Designing a nanobody against thioredoxin

The starting design is a 122-residue nanobody that rests all three of its binding loops (CDRs) on thioredoxin, a small redox protein.

Target sequence: MFDAHPVDADGASFEKHISRNDIPVLVDVWAPWCGPCRMMAPAFAEAAGVLEPEVRLIKLNSENEPQISSKLGIRGIPTMLLYKDGREVGRVSGAMSARQIVDWARAQLASA

Starting nanobody: QVQLVESGGGLVQAGASLRLSCAASGSSLDSDTAWFGWYRQAPGKQRELVAAISSGYGLTNYADSVKGRFTISRDRAKNMVYLQMNSLKPEDTAVYYCNFQDGFVRRPEESWGQGTQVTVSS

Backbone model:
């Protein structure tokens, strides 16, 4: 399947995605009440089509996983977190276009 | 708290242009997780998103019915949000509302203006 789309993570799978993946993981932290998050959702999916399989894109619903979101220190959404080798290597808040997401992720990985 | 005041509505003929303005005031207008939207509501219909712009990165989004005709923009220095409406159609007749949202998870924020009437005659 050439049309990659982000996978929804939950409490059981989130840590596995960020710690057991051989490739970097980009996390979109969002919530249903968040207009900017909904506006970014198509851009994040489009970015997945460009970045996968070099980067795994996943989504974390902060309403469904408030303990994970709190542990991550999420103050505002949407926030993207980039993981490499189980470590957070960057984060950014605010709704971005697909091109901005791709460029940001690649820039973070180049300097990691 | 964010306050929003719309202006620029009026009665115009089909094919004309209008520019709506939204004056924003308050704290946190420039938060990376904030956005501004223009919504509209015609009589007997649900309020619908027309255009939106994110505060931090300028991501814009438009309803299919207005793409290519309407442009949302922001003047950060003046705290103004604009909706340029070209090639107006009778179907664009509605009350237009400015909206602000911020994604702070502990205190999500949403504010609405009072609305400005746009009427497009055939």
């Amino acid at each position: 399947m050439f049309d990659a789309h982000p996978v929804d993570a939950d409490g059981a799978s989130f840590e596995k995605h960020i710690s057991r993946n051989d490739i970097p993981v980009l996390v979109d932290v969002w919530a249903p009440w968040c207009g900017p998050c909904r506006m970014m959702a198509p851009a994040f999916a489009e970015a997945a089509g460009v970045l996968e399989p070099e980067v795994r894109l996943i989504k974390l619903n902060s309403e469904n996983e408030p303990q994970i979101s709190s542990k991550l220190g999420i103050r505002g959404i949407p926030t993207m977190l980039l993981y490499k080798d189980g470590r957070e290597v960057g984060r950014v808040s605010g709704a971005m276009s697909a091109r901005q997401i791709v460029d940001w992720a690649r820039a973070q990985l180049a300097s990691a | 708290q964010v306050q929003l005041v719309e202006s620029g509505g009026g009665l115009v003929q089909a094919g004309a242009s209008l520019r709506l303005s939204c004056a924003a005031s308050g704290s946190s207008l420039d938060s990376d997780t904030a956005w501004f939207g223009w919504y509209r509501q015609a009589p007997g219909k649900q309020r619908e998103l027309v255009a939106a712009i994110s505060s931090g990165y300028g991501l814009t989004n438009y309803a299919d019915s207005v793409k290519g005709r309407f442009t949302i923009s922001r003047d950060r220095a003046k705290n103004m949000v604009y909706l340029q409406m070209n090639s107006l159609k009778p179907e664009d007749t509605a009350v237009y509302y400015c909206n602000f949202q911020d994604g702070f998870v502990r205190r999500p924020e949403e504010s609405w203006g009072q609305g400005t009437q746009v009427t497009v005659s055939s």

Residues are numbered sequentially along each chain, not by an antibody scheme. In CDR1, T33 lies against target G76, I77 and S93, while W35 covers target G35, P36 and M39. CDR2 meets target M39 and the stretch from G94 to Q100. In CDR3, G103 and V105 form backbone hydrogen bonds with target I77 and R75, and P108 leans on target W33.

Every structure and every change in binding here comes from computation, not experiment. Each candidate is built from, and compared with, the best design so far, called the reference.

1. Problem: True or false: N61→V, Q101→H, F104→I and V105→Y together weaken binding. Solution: True, predicted binding is weaker. Y105 keeps the backbone bond to target R75, but its packing shifts to target S62, S69 and I74. H101 gives up a hydrogen bond to target G35 and rests on target W33. No single mutation can be blamed, and none is kept.

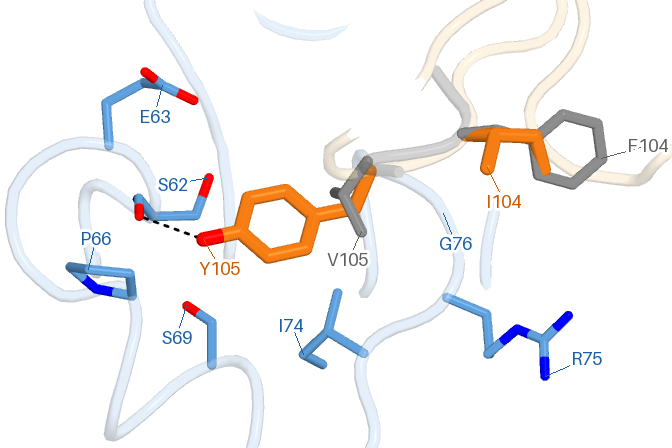
V105→Y and F104→I near target S62, S69, I74 and R75, with old side chains gray, new ones orange and target residues blue. In every panel, a dashed line is a polar contact in that particular model; the text counts only contacts that most of the models share.

2. Problem: Is the combination T33→I, Y57→H, Q101→D and F104→Y favourable or unfavourable for binding? Solution: Strongly unfavourable in the prediction. The candidate has no reliable placement on the target, so its contacts cannot be read. T33, Y57 and Q101 each touch the target from a different loop, and disturbing them together may be too much.

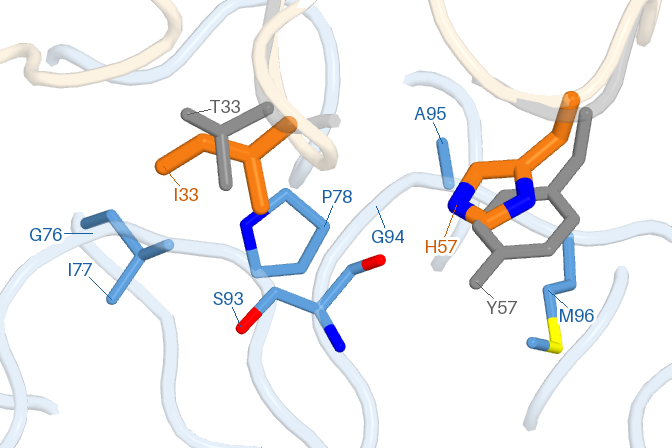
Y57→H and T33→I, overlaid on the reference pose, near target I77, S93, G94 and M96.

3. Problem: Should T33→H, Y57→M, L59→V and V105→P go into affinity maturation? Solution: No; they are predicted to undermine binding severely. How this candidate would sit is uncertain. Proline lacks a backbone NH and could disrupt the pairing of position 105 with target R75, but the other mutations also replace contact residues.

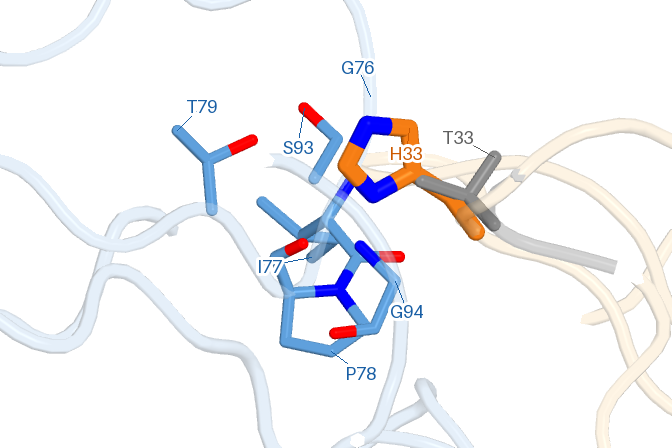
T33→H, overlaid on the reference pose, beside target G76, I77 and S93.

4. Problem: True or false: P108→S makes the nanobody a weaker binder. Solution: True, it is modelled as weaker and is set aside. Both proline and serine at this CDR3 position touch target W33, so the contacts do not explain the loss. Proline's rigid, nonpolar ring may be the better partner for tryptophan.

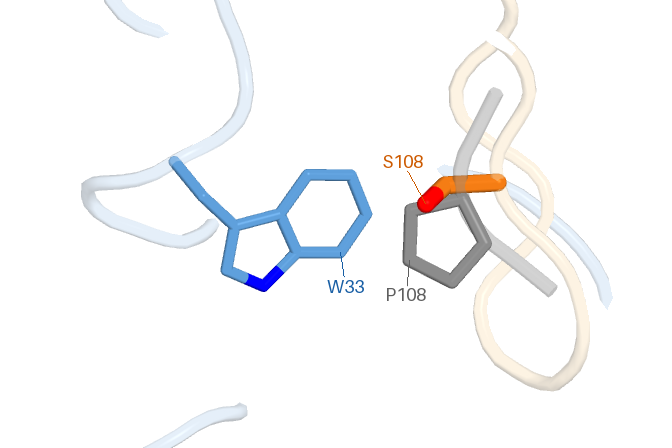
P108→S beside target W33.

5. Problem: Are S54→T and G103→S together favourable or unfavourable? Solution: Favourable, with a large predicted gain, and this candidate becomes the reference. In CDR2, T54 trades a hydrogen bond to target A95 for packing against target M39, plausibly through its extra methyl group. S103 keeps the backbone pairing with target I77 and now nestles against target W33, C34 and I77. Closer packing seems to outweigh lost contacts with target S93 and Q100, though neither mutation can claim the credit alone.

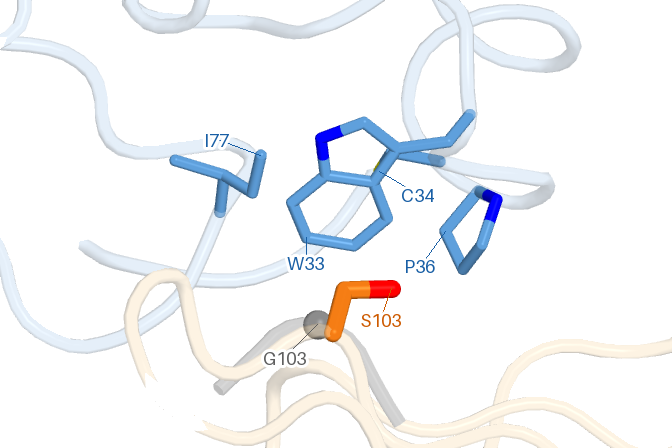
G103→S among target W33, C34, P36 and I77.

6. Problem: Should T54→S, Q101→E, P108→S and E109→R be carried forward? Solution: No; computed binding falls. S54 regains the bond to target A95 but leaves target M39, and S103 loses touch with target W33. E101 preserves the bond to target G35, while R109 finds no lasting partner. P108→S, already costly alone, may contribute.

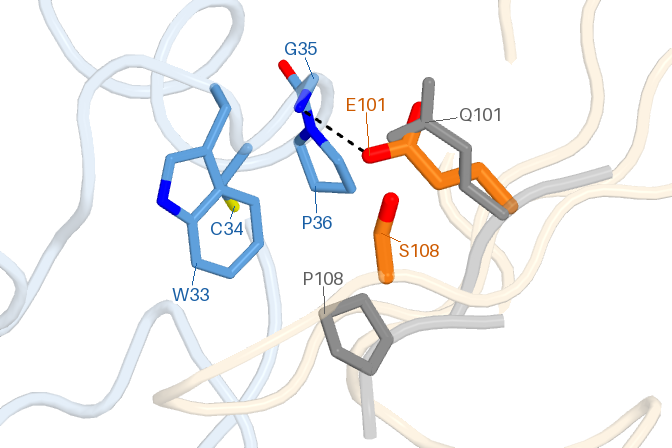
Q101→E and P108→S near target W33, G35 and P36.

7. Problem: True or false: W35→D with I53→M weakens binding. Solution: True, and the predicted loss is large. Where tryptophan spans target G35, P36 and M39, aspartate reaches only P36. A short, charged side chain on this nonpolar patch is the likely cause. Position 53 makes no stable target contact either way, but could affect the shape of CDR2.

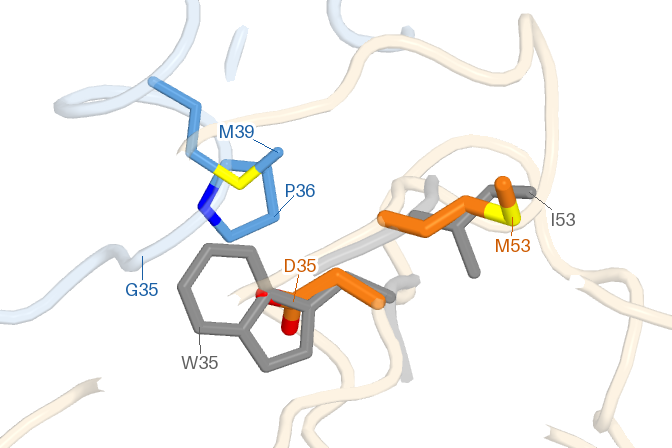
W35→D and I53→M, with target G35, P36 and M39.

8. Problem: Is the set Y57→I, L59→F, N61→D and R106→N favourable or unfavourable? Solution: Very unfavourable for modelled binding. I57 stays on target M96 but exchanges target G94 for Q100. F59 and D61 keep their predecessors' partners, and N106 stays off the target. These modest changes hardly explain the drop, though a bulky ring and a new charge may both sit poorly against target M39.

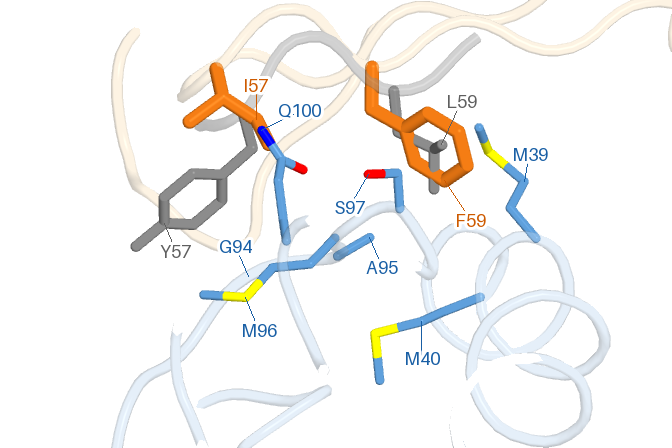
L59→F and Y57→I near target M39, G94, M96 and Q100.

9. Problem: Do D32→N, L59→I, T60→D and V105→I belong in affinity maturation? Solution: They are optional; predicted binding seems unaffected, and the reference stays. Positions 32 and 60 only graze the target, before and after. I59 loses target A95 but holds target M39, M96 and S97, while I105 shifts its packing from target R75 to I74. Similar aliphatic side chains appear to be tolerated at both sites.

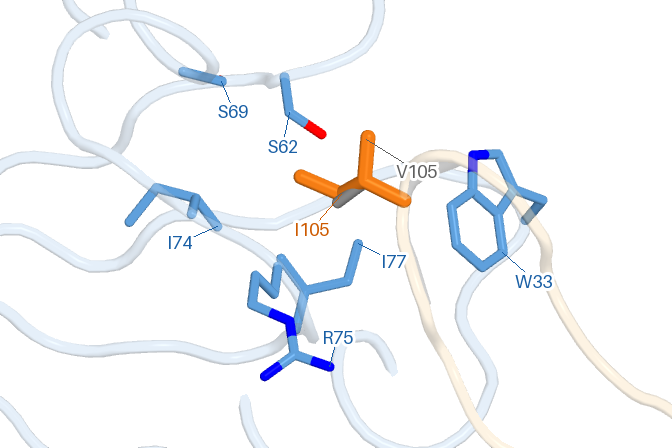
V105→I beside target I74, R75 and I77.

10. Problem: True or false: W35→M makes the nanobody a weaker binder. Solution: False, it is predicted to bind more strongly, and M35 joins the reference. Methionine covers target G35, P36 and M39 just as tryptophan does, so no new partner explains the gain. A slimmer, flexible nonpolar chain may follow this helical surface more comfortably than a rigid ring.

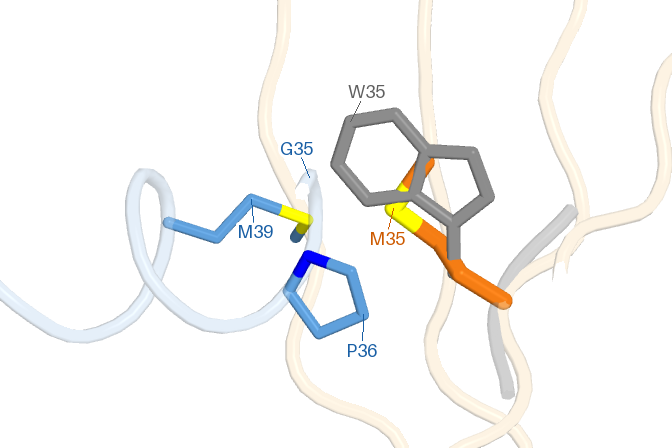
W35→M against target G35, P36 and M39.

11. Problem: Are Y57→N, F104→L, R107→G and E110→Q favourable or unfavourable? Solution: Neither; they look neutral in the prediction and are not kept. N57 replaces packing on target G94 and M96 with a hydrogen bond to the backbone of target A95. V105 picks up target I74, while M35 and A52 lose target M39, so gains and losses may cancel. The mutated CDR3 positions have little or no target contact.

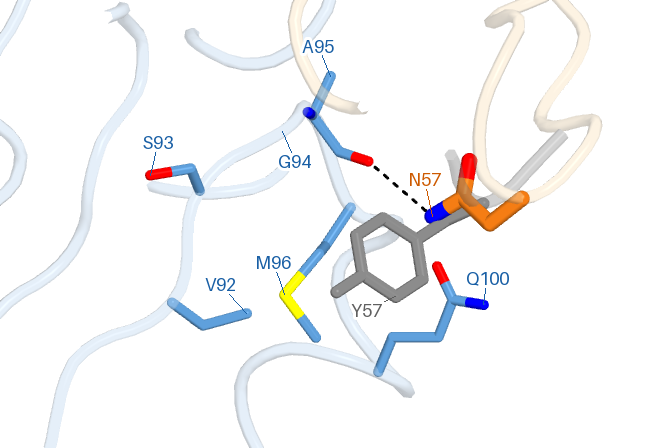
Y57→N near target G94, A95 and M96.

12. Problem: Should Y57→L, L59→A, T60→D and S103→Y be carried forward? Solution: No; expected binding drops sharply. The small A59 no longer reaches target M39 or A95, and T54 also leaves M39. Y103 keeps its backbone bond but moves its packing from target I77 to P36, while M35 and Q101 lose target G35. A gap at 59 and crowding at 103 are both plausible causes.

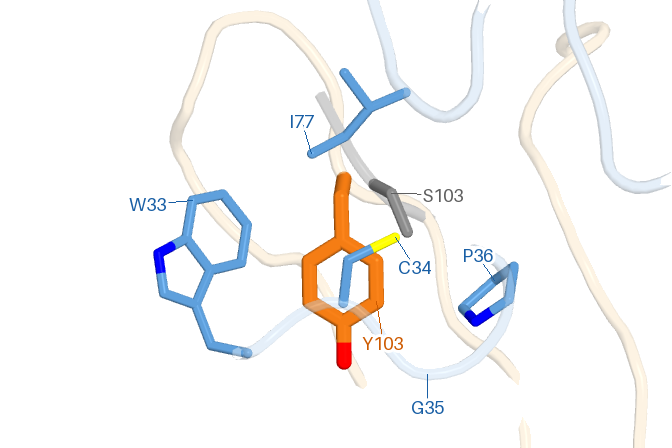
S103→Y among target W33, C34, P36 and I77.

13. Problem: True or false: M35→L with Y57→S weakens binding. Solution: True, computed binding is weaker. L35 retains methionine's partners, while S57 swaps packing on target G94 and M96 for a hydrogen bond to target A95. Elsewhere, L59 loses target A95 and Q101 its bond to target G35. Asparagine makes the same swap at 57 in a neutral candidate, so that exchange alone may not be the cause.

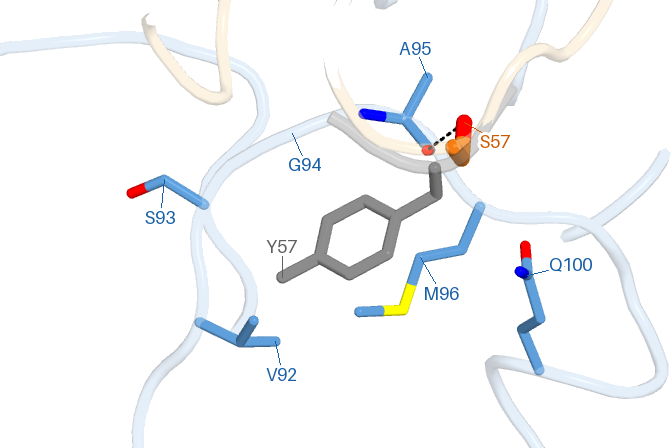
Y57→S near target G94, A95 and M96.

14. Problem: Is M35→F favourable or unfavourable for binding? Solution: Unfavourable in the model, so M35 stays. Phenylalanine also meets target G35, P36 and M39, leaving the difference unexplained by contacts. With both phenylalanine and tryptophan trailing methionine, this patch seems to prefer a pliable chain to a flat aromatic ring.

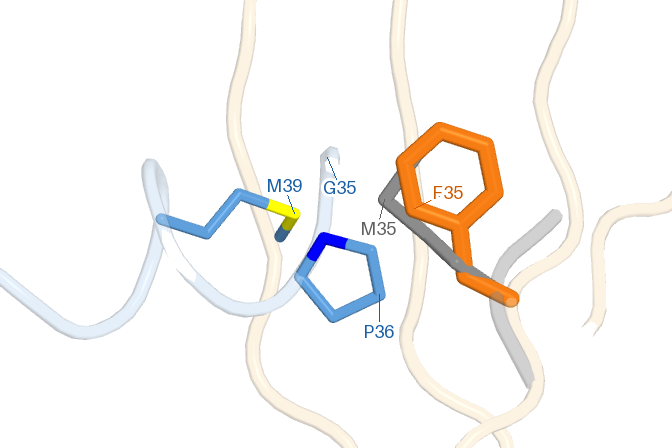
M35→F against target G35, P36 and M39.

15. Problem: Should D32→S and V105→I go into affinity maturation? Solution: They are optional; modelled binding barely shifts, and the reference is unchanged. In CDR1, S32 gains a hydrogen bond to the backbone of target S93. I105 again reaches target I74 and keeps its backbone pairing with target R75. A hydrogen bond at the rim may add little because it replaces one to water.

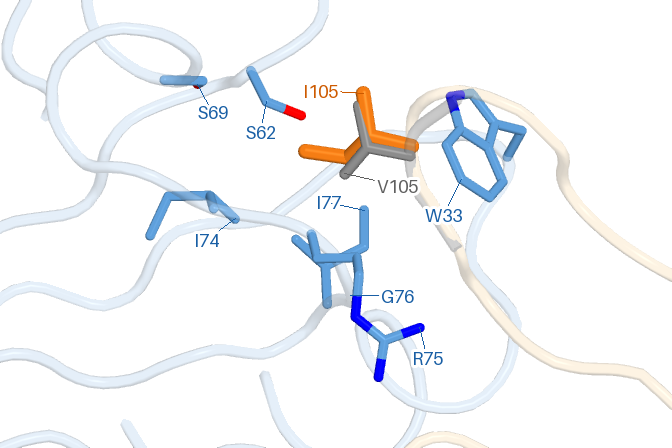
V105→I near target I74, R75, G76 and I77.

16. Problem: True or false: Q101→E, D102→L, R106→F and P108→S together weaken binding. Solution: False, predicted binding strengthens, and all four enter the reference. Whereas R106 has no settled contact, F106 lies against target S62, P66 and S69. V105 gains target I74 and a backbone hydrogen bond to target S62, though S103 loses target W33 and C34. L102 stays off the target, and E101 and S108 keep the old contacts. The added surface under F106 is a likely but unisolated source of the gain.

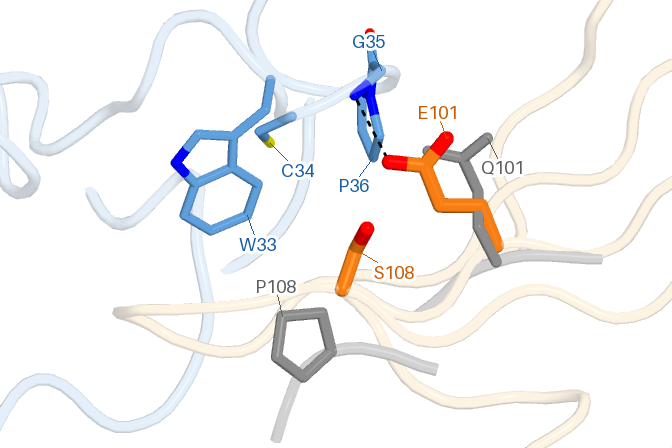
Q101→E and P108→S beside target W33, C34, G35 and P36.

17. Problem: Is the combination L59→Y, S103→G, F106→S and S108→I favourable or unfavourable? Solution: Unfavourable, by a wide predicted margin. S106 abandons target S62, P66 and S69, and G103 keeps only its backbone bond to target I77. Y59 extends to target A43, but it no longer touches target M40, and M35 loses target M39. I108 stays on target W33. Several packing losses probably add up.

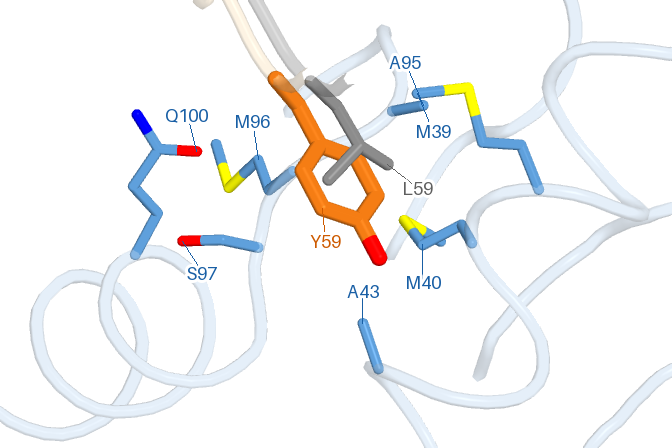
L59→Y among target M39, M40, A43 and M96.

18. Problem: Should T33→D and S103→G be carried forward? Solution: No; they are expected to undermine binding. D33 gains a hydrogen bond to the backbone of target G94 but loses target S93. G103 gives up packing on target I77, and V105 and F106 both lose target S62. The cost could come from a charge beside the nonpolar I77, from a looser CDR3, or from both.

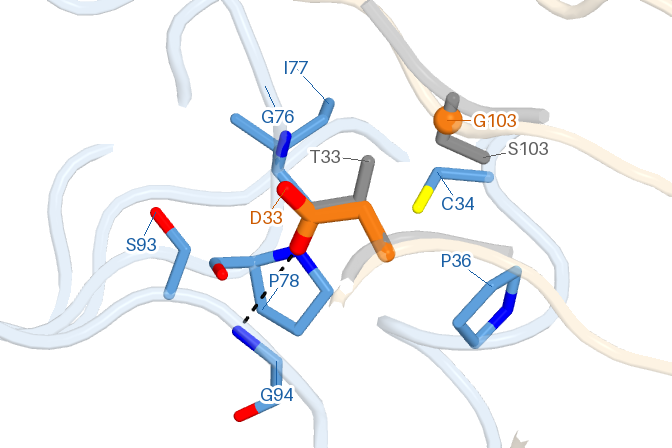
T33→D and S103→G near target G76, I77, S93 and G94.

The best design overall is candidate 16, which carries W35→M, S54→T, Q101→E, D102→L, G103→S, R106→F and P108→S. It is predicted to bind far better than the starting nanobody, with a confidently modelled interface.

Final sequence: QVQLVESGGGLVQAGASLRLSCAASGSSLDSDTAMFGWYRQAPGKQRELVAAITSGYGLTNYADSVKGRFTISRDRAKNMVYLQMNSLKPEDTAVYYCNFELSFVFRSEESWGQGTQVTVSS

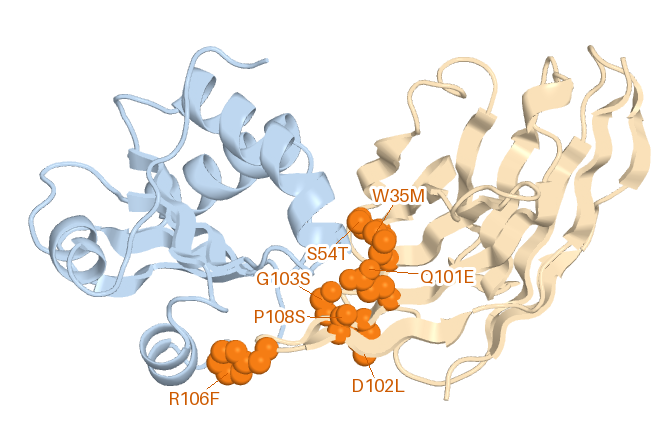
The final complex, with the target pale blue, the nanobody pale orange and side chains that differ from the start as orange spheres.

What does this target want from a binder? The predictions favour well-fitted, largely nonpolar cover around target G35, P36 and M39. The clearest evidence is at binder position 35, where methionine outperforms tryptophan and phenylalanine in single-mutation comparisons. Nearby, they favour a medium aliphatic side chain at 59, and threonine at 54 in combination with serine at 103.

Along the target loop from I74 to I77, the favoured designs keep backbone pairing through binder positions 103 and 105, with serine at the first and valine or isoleucine at the second. They also retain binder T33 against that loop, and glutamine or glutamate at 101 to bond with target G35. Phenylalanine at 106 extends the interface to target S62, P66 and S69, although its predicted benefit appears only alongside other mutations.

The predictions argue against replacing binder P108 with serine on its own. With less certainty, because the mutations come in groups, they also discourage aspartate at binder positions 33, 35 or 61, very small or aromatic side chains at 59, glycine or tyrosine at 103, and proline at 105.